Swapping residues in a nanobody against a Stentor autophagy-related protein

The target, an autophagy-related protein from Stentor coeruleus (possibly one domain of it): MWKFKEDHTLDERKKEVGKIARFWPDKIPMVLEKFKNSRLDNIPKAKLLCPRTYSFFQFISCLRTKLKLDSKQALYVFANEKQLVTGDKSILELYEECKDEDGFLYLKYCEHETLGCNYNLSSE

The starting nanobody: EVKLVESGGGLVQPGGSLRLSCAASGSISSLNAVGWYRQTPGKQRDLVADITSFFGPNYGDSVKGRFTISRDNTKNTVYLQMNSLKPEDTAVYYCYGALDADNQYWGQGTQVTVSS

Residues are numbered sequentially along each chain, without an antibody numbering scheme. The site on the target had a largely hydrophobic patch, where strand residues L48, L49 and C50 met helical F59, C62 and L63, with P51, Y54 and K66 around it. The binder's CDR2 loop sat there and reached across to target D26 and K27, while CDR3 lay against target K19, F23 and W24.

All structures and binding effects here were computed, not measured, and may be mistaken. Each step made one swap in the baseline, the best design up to that point.

The first step swapped F to R at position 54 in CDR2. The phenylalanine had nestled among target I43, L48, C62, L63 and K66. The variant was predicted to bind far worse, and the model could not place it reliably. Arginine probably fitted badly because it brought a positive charge into greasy surroundings bordered by a lysine.

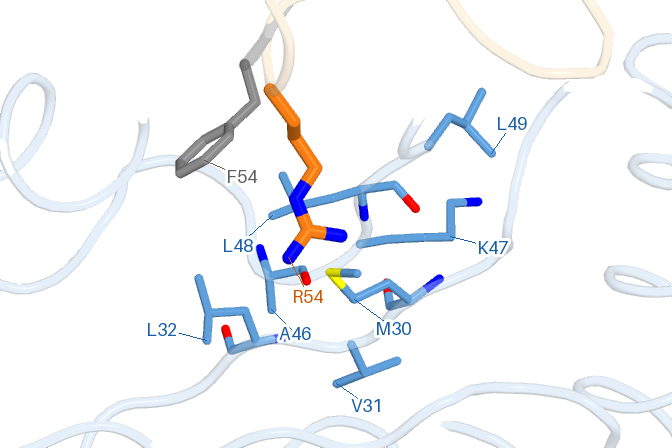
F to R at position 54, laid onto the earlier pose near target L32, L48 and L49, with the old side chain gray, the new one orange and target residues blue. Each close-up shows one of several predicted models, with close polar atoms joined by dashes; the discussion ignores those that don't recur across predictions.

Next came D to L at position 100 in CDR3, where the aspartate had only grazed target W24. This was a much poorer predicted binder, with no dependable pose. So faint a contact does not explain the loss, though the loop may have needed a small or polar residue to keep its shape.

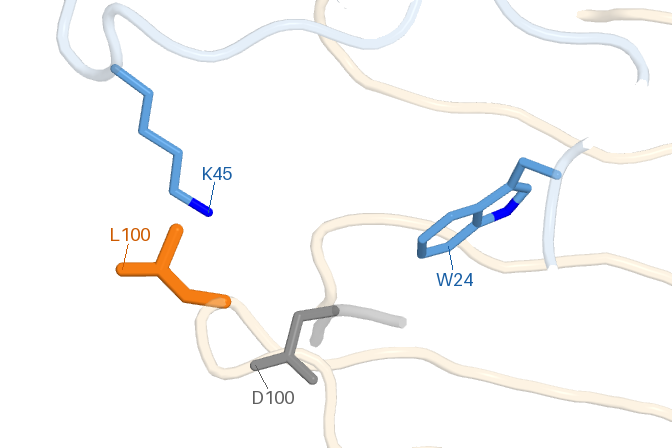
D to L at position 100, laid onto the earlier pose beside target W24 and K45.

Another CDR3 step swapped D to R at position 102. The aspartate had rested against target K19 and formed a salt bridge with it. By the model, the variant was far less likely to bind, and its placement was uncertain. Reversing the charge presumably turned attraction to the lysine into repulsion.

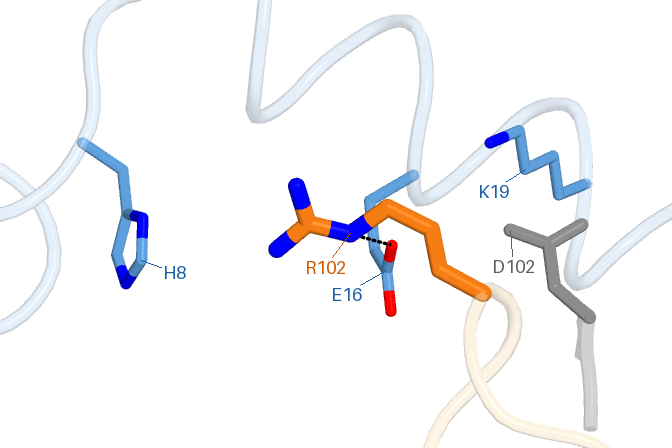
D to R at position 102, with target H8, E16 and K19.

The swap of D to S at position 100 again replaced the aspartate at the edge of target W24. It was predicted to strengthen binding, and S100 entered the baseline. Serine touched W24 just as lightly, but over in CDR2 the backbone of binder G56 gained a hydrogen bond to target Y54. The local contacts do not account for the gain; perhaps a small, uncharged polar residue let the binder settle more comfortably.

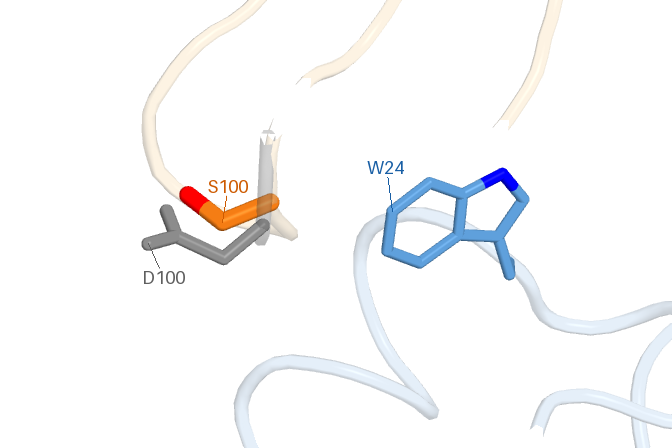
D to S at position 100, next to target W24.

The following step swapped D to G at position 102, taking away the side chain that paired with target K19. The design was predicted to bind worse. Glycine made no lasting contact with the target, and binder N58 lost its hydrogen bond to target D26. Together with the arginine result, this suggested that the salt bridge was useful, and that removing the charge cost less than reversing it.

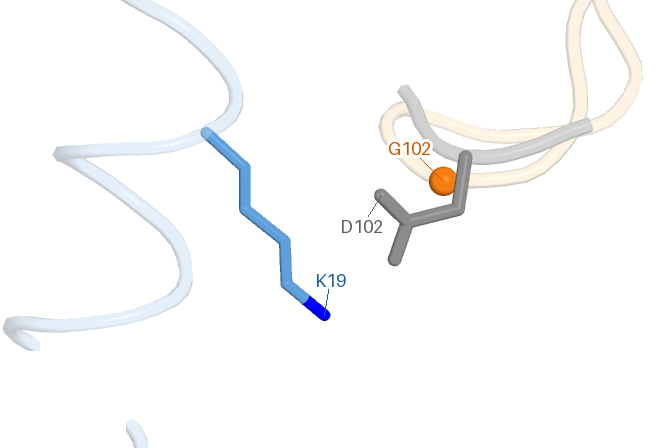
D to G at position 102, with target K19.

In CDR2, the next swap was F to D at position 55. The ring had been surrounded by target L48, L49, C50, P51, Y54, F59 and C62. Predicted binding weakened sharply, and no trustworthy pose emerged. Aspartate would both leave much of this pocket empty and bury a charge away from water, either of which could explain the result.

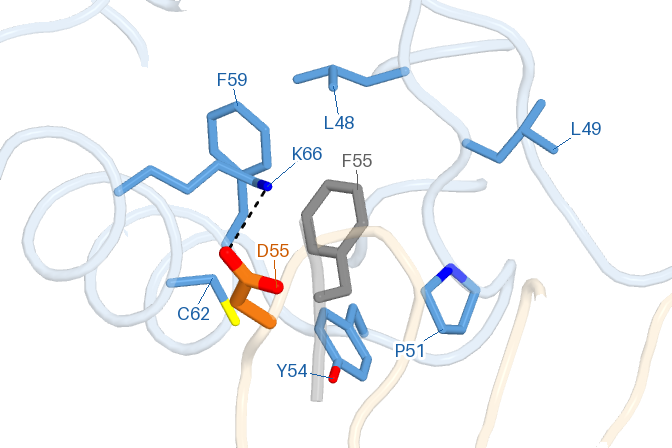
F to D at position 55, among target L48, L49, P51, Y54, F59 and C62.

Then came A to Q at position 98 in CDR3, where the alanine's methyl group had lain against target W24. The model judged this variant much less likely to bind and could not settle on an arrangement for it. There was probably too little room beside the tryptophan for a longer, polar side chain.

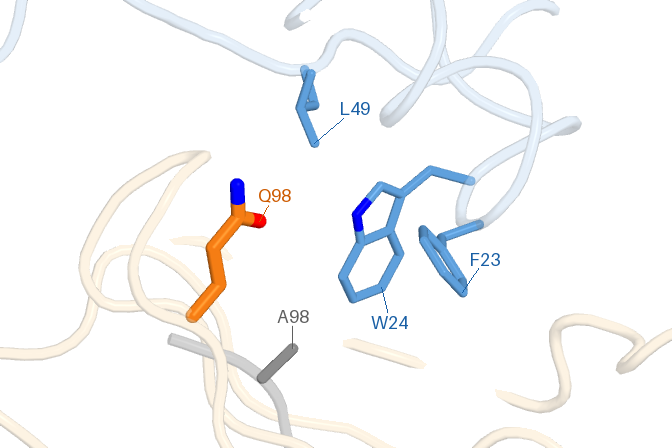
A to Q at position 98, with target F23, W24 and L49.

The next step swapped S to T at position 53 in CDR2. The serine had made a backbone hydrogen bond to target K66. Predicted binding was essentially unchanged, so the baseline kept serine. Threonine merely brushed target K45 and L48, without the K66 bond. Elsewhere, binder A33 met target W24, and binder T52 touched target L49 and hydrogen-bonded to its backbone. These gains and losses may have cancelled out.

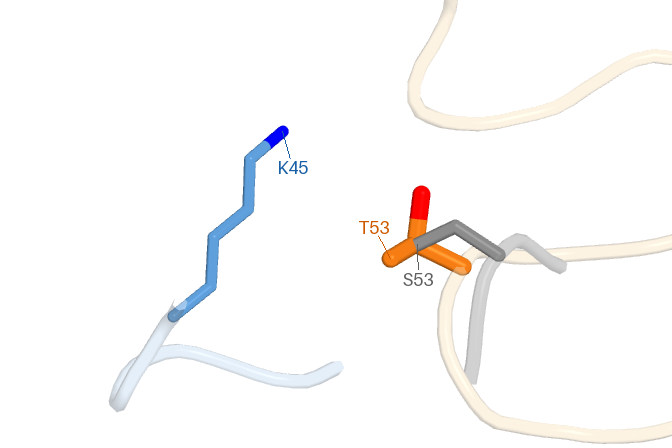
S to T at position 53, near target K45.

The swap of F to M at position 54 replaced the ring lying among target I43, L48, C62, L63 and K66. The result was a better predicted binder, and M54 joined S100 in the baseline. Methionine kept only the contacts with C62, L63 and K66, and binder N32 lost its hydrogen bond to target K45. However, binder S53 now leaned on target L48, binder A33 reached target W24, and binder T52 hydrogen-bonded to the backbone of target L49. A flexible side chain that stayed hydrophobic, unlike arginine, may have let CDR2 sit better against the strand.

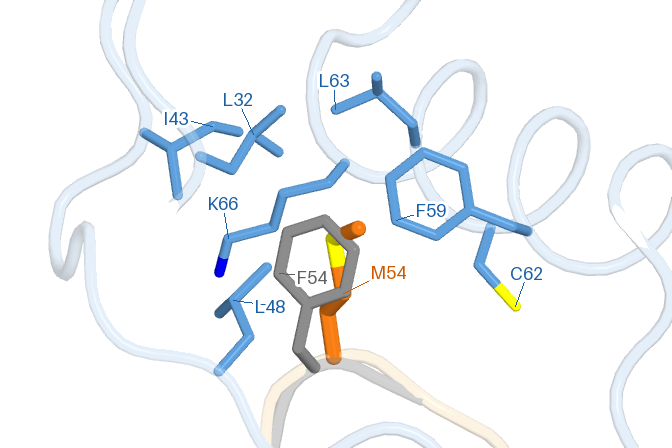
F to M at position 54, with target I43, L48, C62, L63 and K66.

Next door, F to L at position 55 replaced the ring enclosed by target L48, L49, C50, P51, Y54, F59 and C62. This design was predicted to bind much worse. Leucine reached only C50, Y54 and C62, and binder M54 lost its own contact with C62. Since both leucine and aspartate fared badly, the pocket seemed to need the size and flat shape of a ring as well as hydrophobicity.

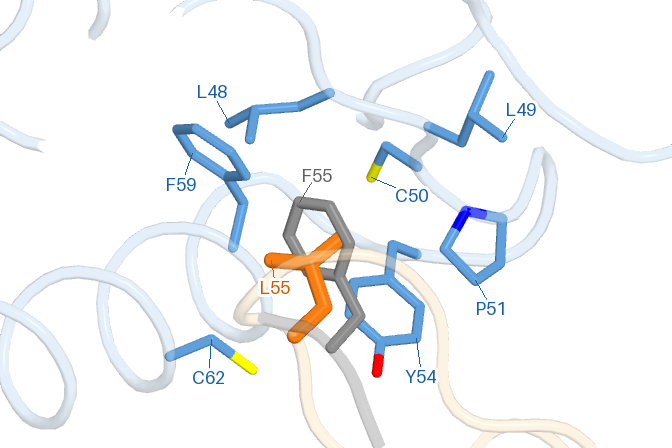
F to L at position 55, in the pocket of target L48, L49, C50, P51, Y54, F59 and C62.

The next CDR2 swap was T to S at position 52. The threonine had lain against target K27 while hydrogen-bonding to the backbone of target L49. The swap was predicted to weaken binding greatly, and the pose became unreliable. Serine keeps the hydroxyl but lacks the methyl group, which may have filled space and held that hydroxyl in position.

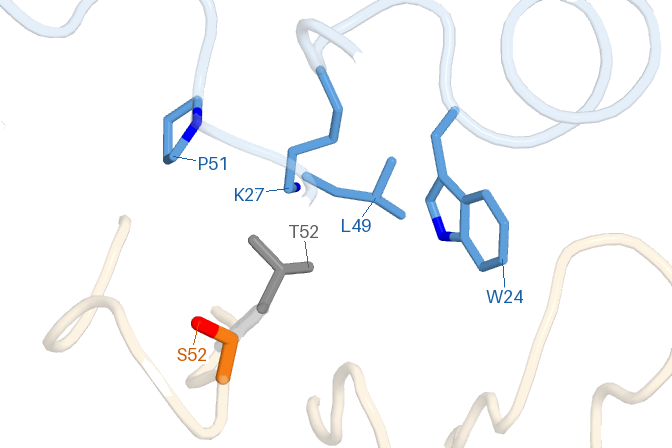
T to S at position 52, with target W24, K27, L49 and P51.

The complementary swap, T to I at position 52, replaced the same threonine between target K27 and the L49 backbone. By the model, this variant was less likely to bind. Isoleucine touched target W24, K27 and L49 but could not supply the hydrogen bond. Binder M54 gained contacts with target L48 and F59, while binder A33 left target W24 and binder N58 lost its bond to target D26. The position appeared to need both threonine's branched shape and its hydroxyl.

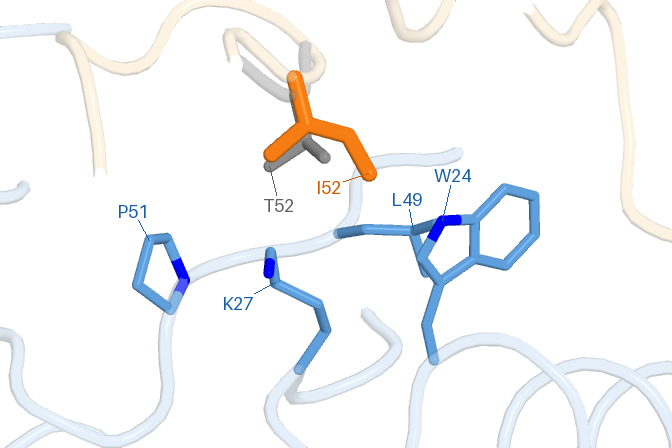
T to I at position 52, with target W24, K27, L49 and P51.

Back in CDR3, a step swapped S to F at position 100, where serine had been skimming target E16 and W24. The variant was a far poorer predicted binder. Its ring did reach target E16, I20, K47, L49 and F104, and binder M54 and Y96 gained contacts with target L48 and W24, respectively. But binder A33 parted from W24, and binder S53 lost both its contact with L48 and a hydrogen bond to the target's L49 backbone. As leucine had also hinted, hydrophobic bulk here may have disturbed the wider fit, so that extra contacts brought no net benefit.

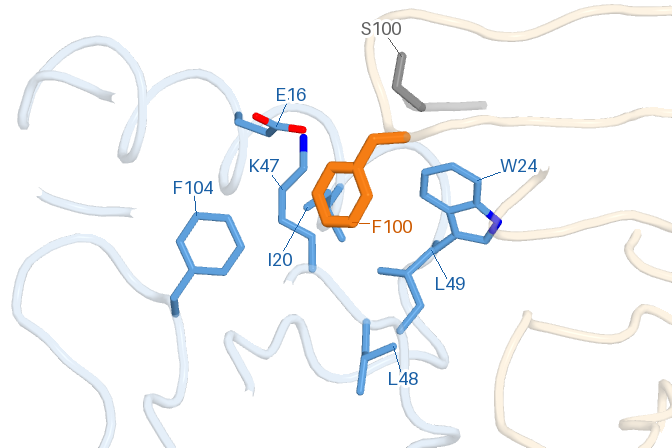
S to F at position 100, with target E16, I20, W24, K47, L49 and F104.

Then came Y to T at position 96 in CDR3. The tyrosine had pressed against target F23 and hydrogen-bonded to target W24. Much weaker binding was predicted, with no well-defined pose. Threonine also carries a hydroxyl, but it was probably too short to reach W24 and had no ring to offer F23.

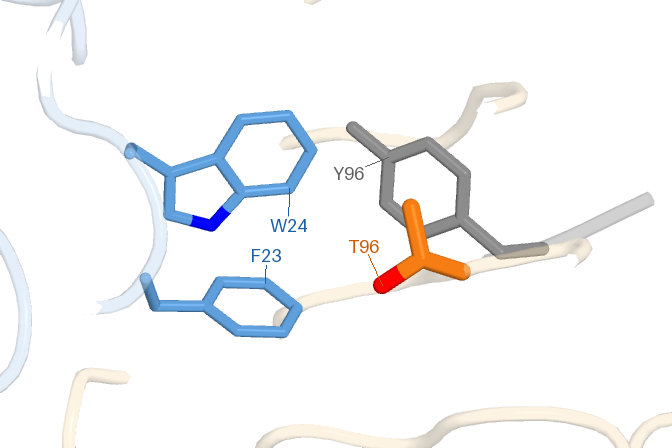
Y to T at position 96, with target F23 and W24.

The following step swapped D to W at position 50 in CDR2. The aspartate had formed a salt bridge with target K27, although it also sat near the like charge of target D26. The variant was far less likely to bind, by the model, which found no convincing placement. Any relief from that repulsion was apparently outweighed by the lost salt bridge, the tryptophan's bulk, or both.

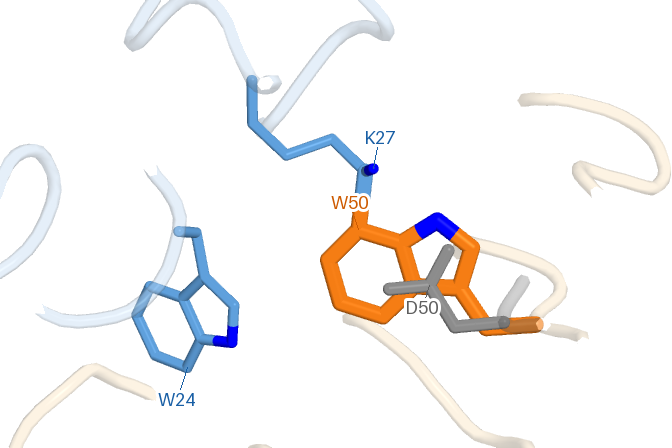
D to W at position 50, with target W24 and K27.

Also in CDR2, a step swapped N to T at position 58. The asparagine had hydrogen-bonded to target D26 and rested on target P51. This design was predicted to bind better, and T58 was carried forward with M54 and S100. Threonine gave up the hydrogen bond and made only glancing contact with target D26, K27 and P51, so the contacts do not explain the improvement. One possibility is that threonine, which favors strand conformations, steadied this end of CDR2.

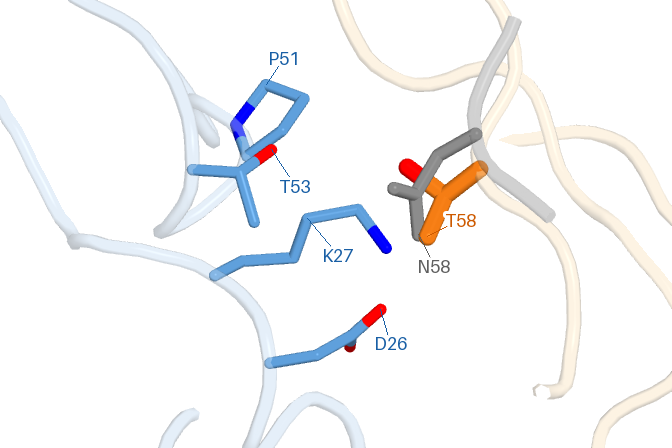
N to T at position 58, with target D26, K27 and P51.

On this baseline, T to I at position 52 was tried again. The threonine now touched target K27 and L49 and still bonded to the L49 backbone. This time the design was predicted to bind far worse. Isoleucine again met target W24, K27 and L49 without the hydrogen bond, and binder M54 again gained target L48 and F59, while framework W106 of the binder lost target F23. The repeat supported the inference that added hydrophobic contact could not replace the hydroxyl.

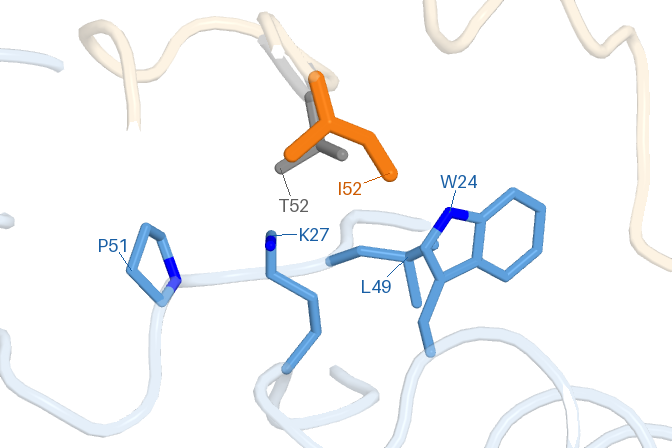
T to I at position 52 in the design carrying T58, with target W24, K27, L49 and P51.

The best design overall therefore carried F to M at position 54, N to T at position 58 and D to S at position 100. It was predicted to bind far better than the starting nanobody, and its interface was modelled with confidence.

Its sequence: EVKLVESGGGLVQPGGSLRLSCAASGSISSLNAVGWYRQTPGKQRDLVADITSMFGPTYGDSVKGRFTISRDNTKNTVYLQMNSLKPEDTAVYYCYGALSADNQYWGQGTQVTVSS

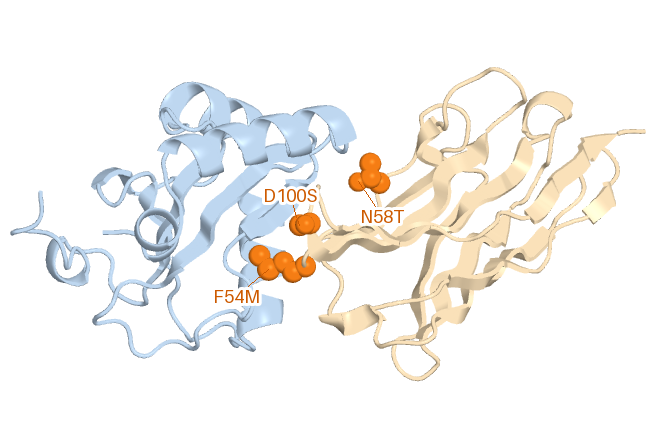
The whole final complex, with the target pale blue, the binder pale orange and the side chains that differ from the start as orange spheres.

For this target, the predictions favor an aromatic ring at binder position 55, filling the pocket between target L48, P51, Y54, F59 and C62, and a flexible hydrophobic methionine at 54 against target C62, L63 and K66. They favor threonine at 52, whose shape and hydroxyl suit the target's L49 backbone and neighboring K27. Against target F23 and W24, they favor tyrosine at binder position 96 and a small alanine at 98. Aspartates at binder positions 50 and 102 pair with target K27 and K19, while the lightly engaged positions 58 and 100 did best with small, neutral polar residues.

The predictions argue against putting charge into the hydrophobic patch, shrinking the rings at binder positions 55 and 96, removing either salt bridge, trimming the methyl or losing the hydroxyl at 52, and adding bulk at 98 or 100.